# An antibody Fv against the DjlA N-terminal domain-containing protein

The target was a bacterial co-chaperone DjlA N-terminal domain-containing protein.

Target sequence: MNEQTSAIIRALVPVAWADGEFADKEREVLDALLDAYEATEEEKAALRDYAKEKRTLDDINLQDLSAADRRVLLQLAVLVSFADGEQHAAESKLLSELVTKLKIPADEAKSVMAEAEARAKKNLKLL

Starting Fv, with heavy (H:) and light (L:) chains each numbered sequentially: VH: QVQLVQSGAEVKKPGASVKVSCKASGYNFAYSGIHWVRQAPGQGLEWMGYILNIAGKEKYNEKFKGKATMTSDTSASTAYMELSSLRSDDTAVYYCARRDDWHSALAYWGQGTTVTVSS VL: DIVMTQSPSTLSASVGDRVTITCKASQSINKFLAWYQQKPGKAPKLLISDASTLQSGVPSRFSGSGSGTEFTLTISSLQPDDFATYFCQQYYSYPWTFGQGTKLEIK

Folding the sequences together gives this model.
Amino acid sequence: MNEQTSAIIRALVPVAWADGEFADKEREVLDALLDAYEATEEEKAALRDYAKEKRTLDDINLQDLSAADRRVLLQLAVLVSFADGEQHAAESKLLSELVTKLKIPADEAKSVMAEAEARAKKNLKLL
Amino acid sequence: QVQLVQSGAEVKKPGASVKVSCKASGYNFAYSGIHWVRQAPGQGLEWMGYILNIAGKEKYNEKFKGKATMTSDTSASTAYMELSSLRSDDTAVYYCARRDDWHSALAYWGQGTTVTVSS
Amino acid sequence: DIVMTQSPSTLSASVGDRVTITCKASQSINKFLAWYQQKPGKAPKLLISDASTLQSGVPSRFSGSGSGTEFTLTISSLQPDDFATYFCQQYYSYPWTFGQGTKLEIK
């Protein structure tokens, strides 16, 4: 993976942890993303080690994420929120907190999430 | 619990094709790749390739390009491997397998499908 | 392609023995090495990932060590259930490759 993609996926670990647990289905989504982005086995192992400890949204390093990266992160966070096939109220609240953390304008965030949600619900060849 | 159940044994003539199925259960099939491994009689194991279902991404061992075609049907939670232009040295047991969620080795295996090619 | 070479090809031992199987890689594979056990007519069973991480449900008499190019599988006290063929496998880079196998036989 390039550094930009690596930073985005690494920031996704705090998102997966943010409700206090890192479920098996969220791990499956992250593994699929790593494969889709052609992560090396070393990069996968590093992410596994990073994910062993509980994380919060405050662990997201905004300095590593461009404005474009933050939109991609939001898209992937929506995908993770559908890991068991549906999105729950706690996950919707988490996504609202993430939008605030990433400093994404409200209109743009709404558009990004709506598109990502449509892709996740269809469970087609999306990441 | 994760399970991989393969289609039954096949006996084929040289030049025919065979399609082996691998039905998965106990996990979200879309997010986990299926690997194919062959074992000729009395021989070791050979990795043939894998398919990552959500990305539609395949990787083949170069040895099996043109021989094997891997596909999947996500709605049926089933992976397929088709072998074309069968020869007697394609006689083997063919396994499907899946990696552990965070460990990278092949933790879950189908029971194997014996393909016999004889005239 | 990374060639995986196991030694010995066949190993005869008695119940209670300590046995060691060696696997060599043709180039560094870091720790990305697995060990499998296979009994006749059965699928391989994963024993060890990442050179030394024991899989859930695998007896503690199995252990793995090594990194880079040289790896070992050790069975500390051989049991009747352990007579099988053992394979190492690298998953550092594609194509993934297996060792040729070590058949562990009762003496």
């Amino acid at each position: 993976m390039n550094e930009q993609t690596s930073a985005i996926i690494r920031a996704l670990v705090p998102v997966a942890w943010a409700d206090g647990e890192f479920a098996d289905k969220e791990r499956e989504v992250l593994d699929a993303l790593l494969d889709a982005y052609e992560a090396t086995e070393e990069e996968k192992a590093a992410l596994r080690d990073y994910a062993k400890e509980k994380r919060t949204l405050d662990d997201i390093n905004l300095q590593d994420l461009s404005a474009a990266d933050r939109r991609v992160l939001l898209q992937l966070a929506v995908l993770v929120s559908f890991a068991d096939g549906e999105q729950h109220a706690a996950e919707s609240k988490l996504l609202s907190e993430l939008v605030t953390k990433l400093k994404i304008p409200a209109d743009e965030a709404k558009s990004v999430m709506a598109e990502a949600e449509a892709r996740a619900k269809k469970n087609l060849k999306l990441l | 619990q994760v399970q991989l159940v393969q289609s039954g044994a096949e006996v084929k003539k040289p030049g025919a094709s065979v399609k082996v199925s691998c039905k998965a259960s106990g996990y979200n099939f879309a997010y986990s790749g299926i690997h194919w491994v062959r074992q000729a009689p009395g021989q070791g194991l050979e990795w043939m390739g894998y398919i990552l279902n959500i990305a539609g991404k395949e990787k083949y061992n170069e040895k099996f390009k043109g021989k094997a075609t891997m596909t999947s049907d996500t709605s049926a939670s089933t992976a397929y491997m088709e072998l074309s232009s069968l020869r007697s040295d394609d006689t083997a047991v063919y396994y499907c397998a899946r990696r552990d969620d965070w460990h990278s080795a092949l933790a879950y295996w189908g029971q194997g499908t014996t393909v016999t090619v004889s005239s | 392609d990374i060639v995986m070479t196991q030694s010995p090809s066949t190993l005869s031992a008695s119940v209670g023995d300590r046995v060691t199987i060696t696997c060599k890689a043709s180039q560094s594979i870091n720790k990305f090495l697995a060990w499998y056990q296979q009994k006749p007519g059965k699928a391989p069973k994963l024993l060890i990932s990442d050179a030394s991480t024991l899989q859930s449900g695998v007896p503690s008499r199995f252990s793995g060590s090594g990194s880079g190019t040289e790896f070992t599988l050790t069975i500390s006290s051989l049991q009747p259930d352990d007579f099988a063929t053992y394979f190492c496998q690298q998953y550092y880079s594609y194509p993934w490759t297996f060792g040729q196998g070590t058949k562990l036989e009762i003496k």

All structures and outcomes here were computed, and none was measured in an experiment.

## CDR-H2 and the light-chain loops

The first variant combined H:p.Leu52Asn with L:p.Asn30Pro. H:Leu52 had rested against target Asp35, and L:Asn30 had hydrogen-bonded to target Glu42. The pair was predicted to impair binding, so the starting design remained the baseline. The variant could not be placed reliably on the target, leaving no new contacts to interpret. Losing the leucine's packing or the asparagine's hydrogen bond could each have contributed.

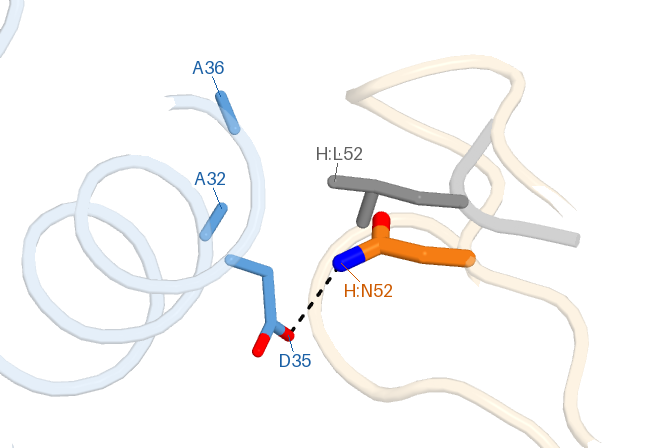
H:p.Leu52Asn is shown near target Ala32, Asp35 and Ala36, with the old side chain gray, the new one orange and target residues blue. Only one of the repeated predictions is pictured each time, with dashes for its possible hydrogen bonds; the text goes by what most predictions agree on, which may be fewer bonds.

Next came H:p.Ala55Asn, at an alanine that had only grazed target Ala36. This substitution was predicted to improve binding and entered the baseline. The asparagine also made little contact, but the interface shifted elsewhere. H:Ser104 gained a hydrogen bond to target Glu41, H:Asp101 approached the like-charged target Asp31, and the salt bridges from H:Arg98 to target Glu28 and from L:Asp50 to target Arg48 disappeared. These mixed changes did not explain the gain.

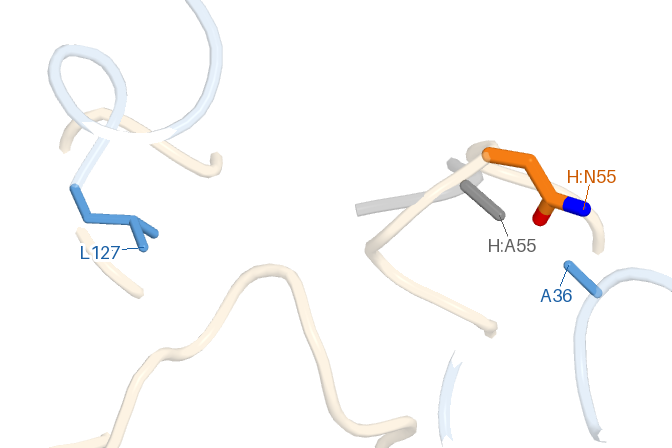
H:p.Ala55Asn is shown with target Ala36 and Leu127.

H:p.Leu52Lys and L:p.Tyr92Arg put positive charges where the old residues had packed against target Asp35 and Glu42, respectively. Together they were predicted to impair binding, and neither was kept. H:Lys52 still lay against Asp35 and formed a salt bridge with target Glu38, while L:Arg92 formed one with Glu42. However, H:Trp102 lost contact with target Phe22. Charged groups give up favorable hydration when they pair, so the new bridges may have been too poor a return for the lost packing.

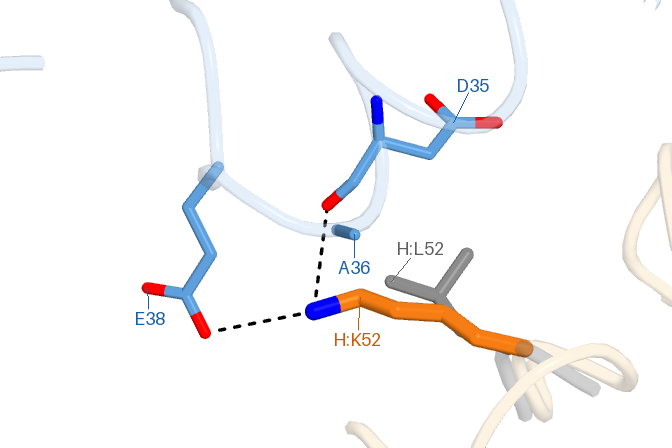
H:p.Leu52Lys is shown with target Asp35, Ala36 and Glu38.

## CDR-H3 against the target's helices

H:p.Arg99Lys and H:p.Asp101Pro changed two charged residues in CDR-H3. H:Arg99 had formed a salt bridge with target Glu41 while lying near the positive Lys44 and Arg48, and H:Asp101 had sat near the target's negative Glu28 and Asp31. Binding was predicted to improve, and both substitutions were carried forward.

H:Lys99 now paired with target Asp31 and Asp35, remaining near Lys44 but clear of Arg48. H:Pro101 packed against target Arg27 and Glu28. In addition, H:Arg98 regained its bridge to Glu28, H:Ile54 met target Ala32 and H:Trp102 met target Leu30. Reduced repulsion between like charges was a likely reason for the gain, although neither substitution was tried alone.

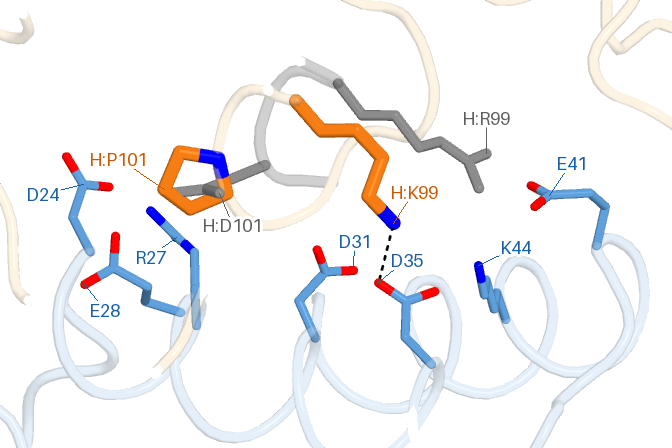
H:p.Arg99Lys and H:p.Asp101Pro are shown with target residues including Arg27, Glu28, Asp31, Asp35 and Glu41.

H:p.Trp102Gly replaced a residue that had touched target Phe22, Arg27, Leu30, Leu47, Arg48 and Ala51, with a backbone hydrogen bond to Arg48. The change was predicted to impair binding severely and was discarded. The Fv adopted a different pose, in which H:Gly102 made only a backbone hydrogen bond to target Asp35. A broad indole ring can cover both nonpolar side chains and the hydrocarbon stems of arginines, and this single substitution suggested that it anchored the complex.

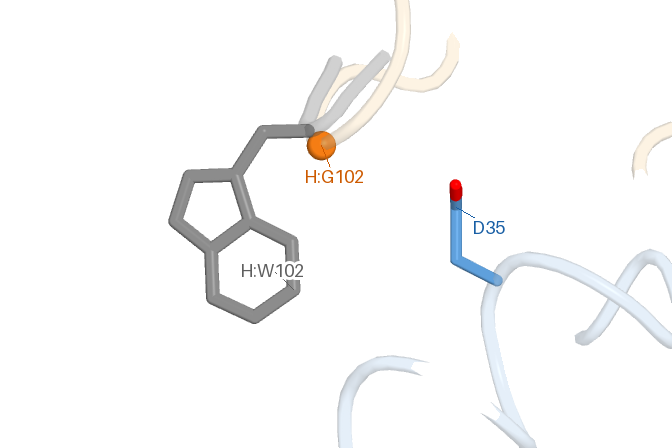
H:p.Trp102Gly is shown with target Asp35, with the earlier binder superimposed on the variant's pose.

Another variant joined H:p.Trp102Glu to L:p.Tyr92Leu. The tryptophan had occupied the patch just described, while L:Tyr92 had both packed against and hydrogen-bonded to target Glu42. This combination was predicted to impair binding greatly, and the baseline stood. No dependable pose emerged. A small, charged glutamate would be a poor substitute for an indole among nonpolar residues, consistent with the glycine result, but the light-chain substitution may have added to the loss.

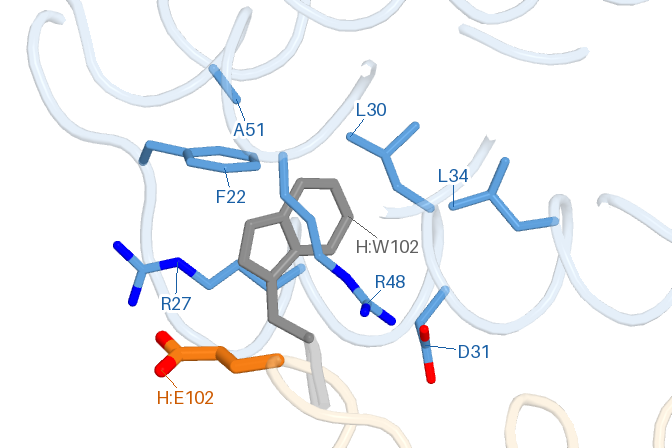
H:p.Trp102Glu is superimposed on the earlier design's pose, among target residues including Phe22, Arg27, Leu30, Arg48 and Ala51.

## CDR-H1 and the target's C-terminal loop

H:p.Asn28Tyr and H:p.Tyr31Ala effectively moved a tyrosine along CDR-H1. H:Asn28 had brushed target Glu28 and Ala83, whereas H:Tyr31 had lain against target Val29, Ala83 and Leu126. Predicted binding was essentially unchanged, and the pair was not adopted. H:Tyr28 packed against target Val29, Ala83 and Leu124, while H:Ala31 kept only faint contacts. Farther away, L:Tyr91 lost its packing against target Glu41. The new ring may have compensated for the old one by covering much the same surface.

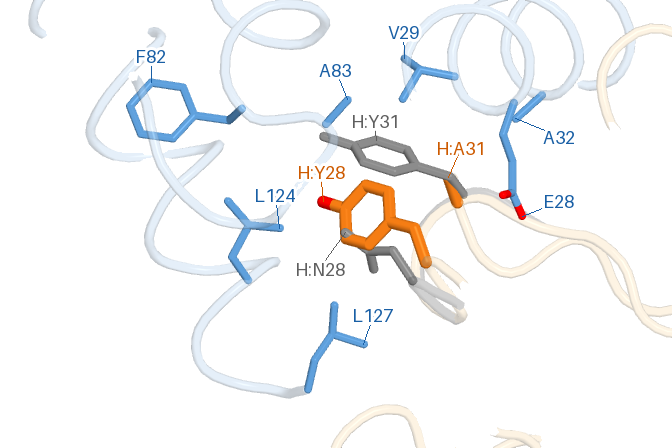
H:p.Asn28Tyr and H:p.Tyr31Ala are shown with target residues including Glu28, Val29, Ala32, Ala83 and Leu124.

H:p.Ala30Ile came with H:p.Asp100Gly in CDR-H3. Both old residues had made only marginal contact, H:Ala30 with target Asn123 and Leu126, and H:Asp100 with target Asp31. The variant was predicted to improve binding and became the baseline.

H:Ile30 settled against Asn123, while H:Gly100 still scarcely reached Asp31. H:Trp102 gained packing and a backbone hydrogen bond with Asp31 but left target Leu47. H:Lys99 lost its bridge to Asp31, and H:Pro101 its packing against target Glu28. Isoleucine's longer reach may have helped, as may a more flexible, less acidic CDR-H3, but the two effects could not be separated.

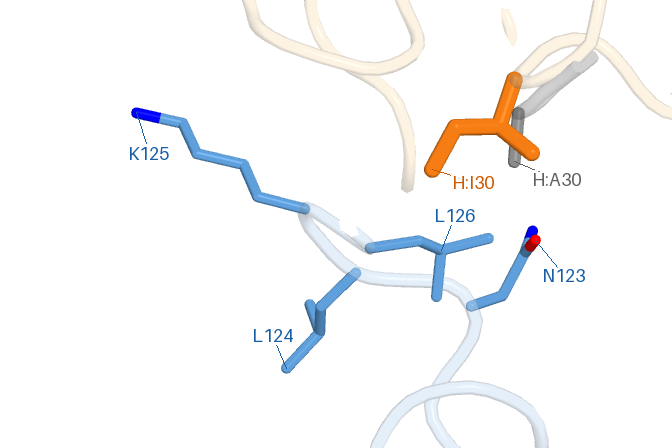
H:p.Ala30Ile is shown with target Asn123, Leu124, Lys125 and Leu126.

## The light-chain aromatics at target Glu41 and Glu42

H:p.Asn55Leu was paired with L:p.Tyr91Asn. H:Asn55 had skimmed target Ala36 and Lys125, and L:Tyr91 had rested on target Glu41. The substitutions were predicted to impair binding sharply and were dropped. H:Leu55 and its neighbors H:Leu52 and H:Lys57 now packed against Ala36, but L:Asn91 hardly reached Glu41, and H:Lys99 came near the like-charged target Arg48. Removing the aromatic ring was a plausible cause. However, its Glu41 contact had vanished without net cost when the CDR-H1 tyrosine moved, so the heavy-chain changes could also have been responsible.

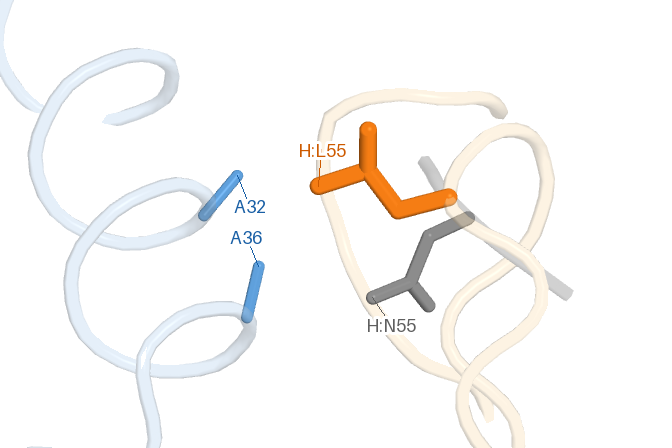
H:p.Asn55Leu is shown with target Ala32 and Ala36.

H:p.Tyr27Leu and L:p.Tyr91Trp replaced two tyrosines, the first in glancing contact with target Glu28 and the second packed against target Glu41. Binding was predicted to stay about the same, so the baseline was retained. H:Leu27 made no consistent contact, and L:Trp91 preserved the packing against Glu41. The simplest reading was that H:Tyr27 contributed little and that another aromatic ring could serve in place of L:Tyr91.

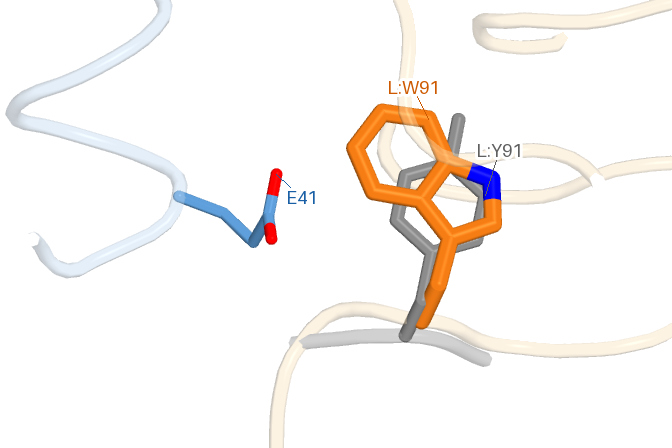
L:p.Tyr91Trp is shown with target Glu41.

L:p.Tyr92His altered only the tyrosine that had supplied both packing and a hydrogen bond to target Glu42. It had no appreciable effect on predicted binding and was not carried forward. Histidine kept the hydrogen bond without the packing. A smaller polar ring therefore appeared sufficient here.

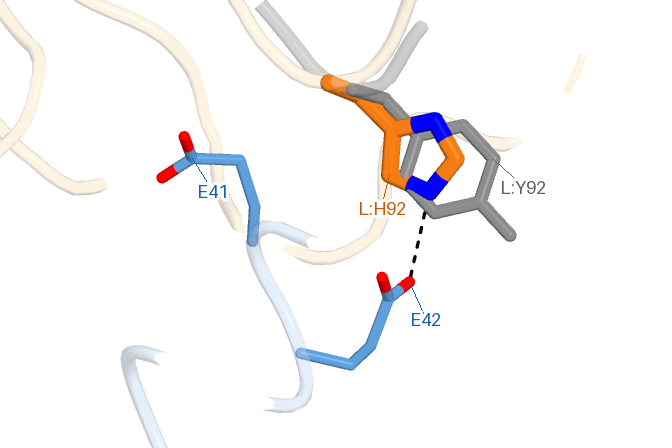
L:p.Tyr92His is shown with target Glu41 and Glu42.

In CDR-L1, L:p.Asn30Val accompanied L:p.Phe32Trp. By this stage L:Asn30 touched target Glu42 only lightly, while L:Phe32 covered target Glu41, Glu42 and Ala45. Predicted binding held level, and the baseline again stayed in place. L:Val30 remained peripheral. L:Trp32 packed against Glu41 and Ala45 and hydrogen-bonded to Glu42, while L:Tyr92 lost its own bond to that glutamate. One donor may simply have replaced another.

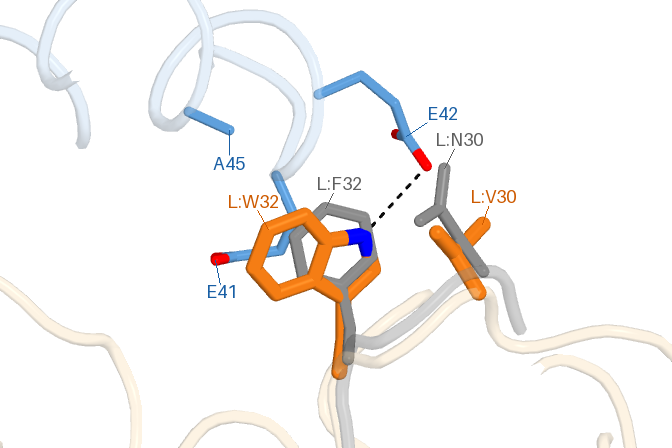
L:p.Phe32Trp and L:p.Asn30Val are shown with target Glu41, Glu42 and Ala45.

## CDR-H3 at the boundary between acidic and basic residues

H:p.Lys99Asn and H:p.Ser104Arg relocated a positive charge within CDR-H3. H:Lys99 had bridged to target Asp35 near Lys44, and H:Ser104 had hydrogen-bonded to target Glu41. The exchange was predicted to impair binding substantially and was rejected. H:Asn99 made only slight contact with target Asp31. H:Arg104 took over the Asp35 bridge, but lacked the Glu41 bond and lay close to both target Lys44 and Arg48. Preserving the bridge probably could not offset placing a bulky cation beside two others, although the roles of the two substitutions remained unresolved.

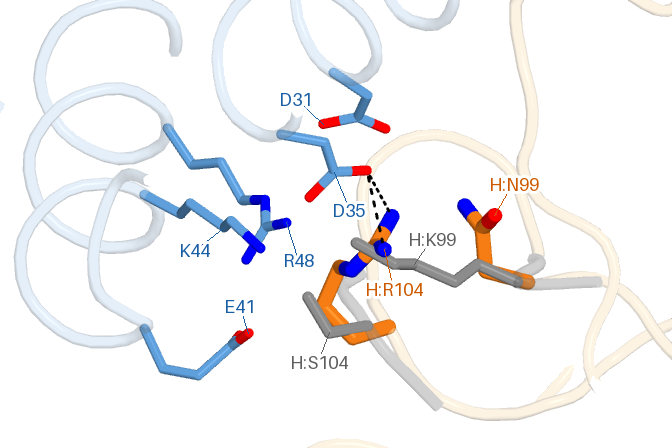
H:p.Ser104Arg and H:p.Lys99Asn are shown with target Asp31, Asp35, Glu41, Lys44 and Arg48.

H:p.Ser104Asn and L:p.Phe32Tyr enlarged the serine bonded to target Glu41 and the ring lying across target Glu41, Glu42 and Ala45. They were predicted to impair binding, and neither was retained. H:Asn104 packed against Glu41 and hydrogen-bonded to both it and target Arg48. L:Tyr32, however, kept only the Glu41 contact, and H:Lys99 moved near Arg48. That repulsion, or the loss of the Ala45 packing that both phenylalanine and tryptophan had provided, may have outweighed the added hydrogen bond.

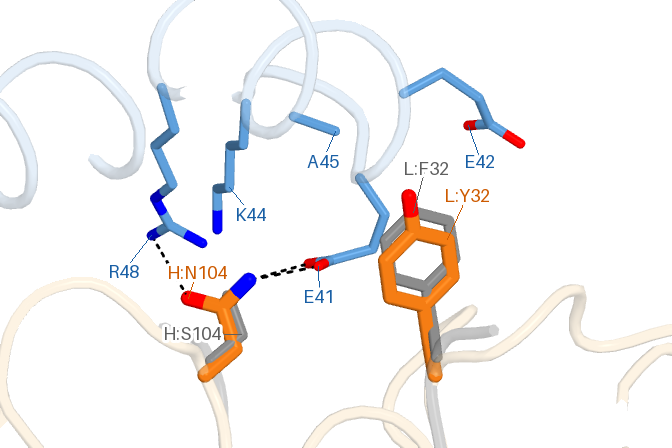
H:p.Ser104Asn and L:p.Phe32Tyr are shown with target Glu41, Glu42, Lys44, Ala45 and Arg48.

## The interface as a whole

The best design carried H:p.Ala30Ile, H:p.Ala55Asn, H:p.Arg99Lys, H:p.Asp100Gly and H:p.Asp101Pro, with an unchanged light chain. It was predicted to bind far better than the starting Fv, and its interface was modelled with confidence.

Its sequence was: VH: QVQLVQSGAEVKKPGASVKVSCKASGYNFIYSGIHWVRQAPGQGLEWMGYILNINGKEKYNEKFKGKATMTSDTSASTAYMELSSLRSDDTAVYYCARKGPWHSALAYWGQGTTVTVSS VL: DIVMTQSPSTLSASVGDRVTITCKASQSINKFLAWYQQKPGKAPKLLISDASTLQSGVPSRFSGSGSGTEFTLTISSLQPDDFATYFCQQYYSYPWTFGQGTKLEIK

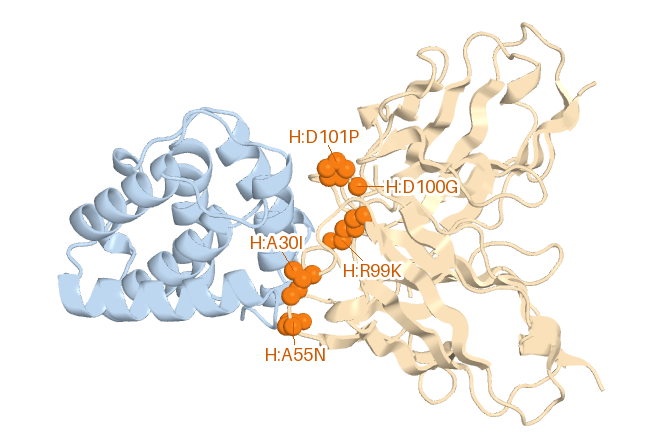
The whole final complex is shown with the target pale blue, the binder pale orange and the side chains that differ from the start as orange spheres.

The predictions most clearly favored a large aromatic anchor, H:Trp102, against target Phe22, Arg27, Leu30, Asp31 and Arg48. Around it, they favored positive charges facing acids, with H:Arg98 at target Glu28 and H:Lys99 at target Asp35. They also preferred designs with uncharged H:Gly100 and H:Pro101 and a small hydrogen-bonding H:Ser104 at target Glu41, though the evidence for these came from paired substitutions.

On the light chain, the predictions favored rings over target Glu41, Glu42 and Ala45. Variants with tryptophan in place of L:Phe32 or L:Tyr91, or histidine in place of L:Tyr92, were tolerated. Largely nonpolar side chains completed the heavy-chain surface, with H:Ile30 at target Asn123, H:Tyr31 at target Val29, Ala32, Leu79 and Leu126, H:Leu52 at target Asp35, and H:Ile54 at target Ala32 and Leu127. H:Asn55 was preferred to alanine for no evident structural reason.

The predictions argued against removing the tryptophan anchor, placing acids near target Glu28 and Asp31, crowding positive charge against target Lys44 and Arg48, and trading established packing for extra salt bridges or hydrogen bonds.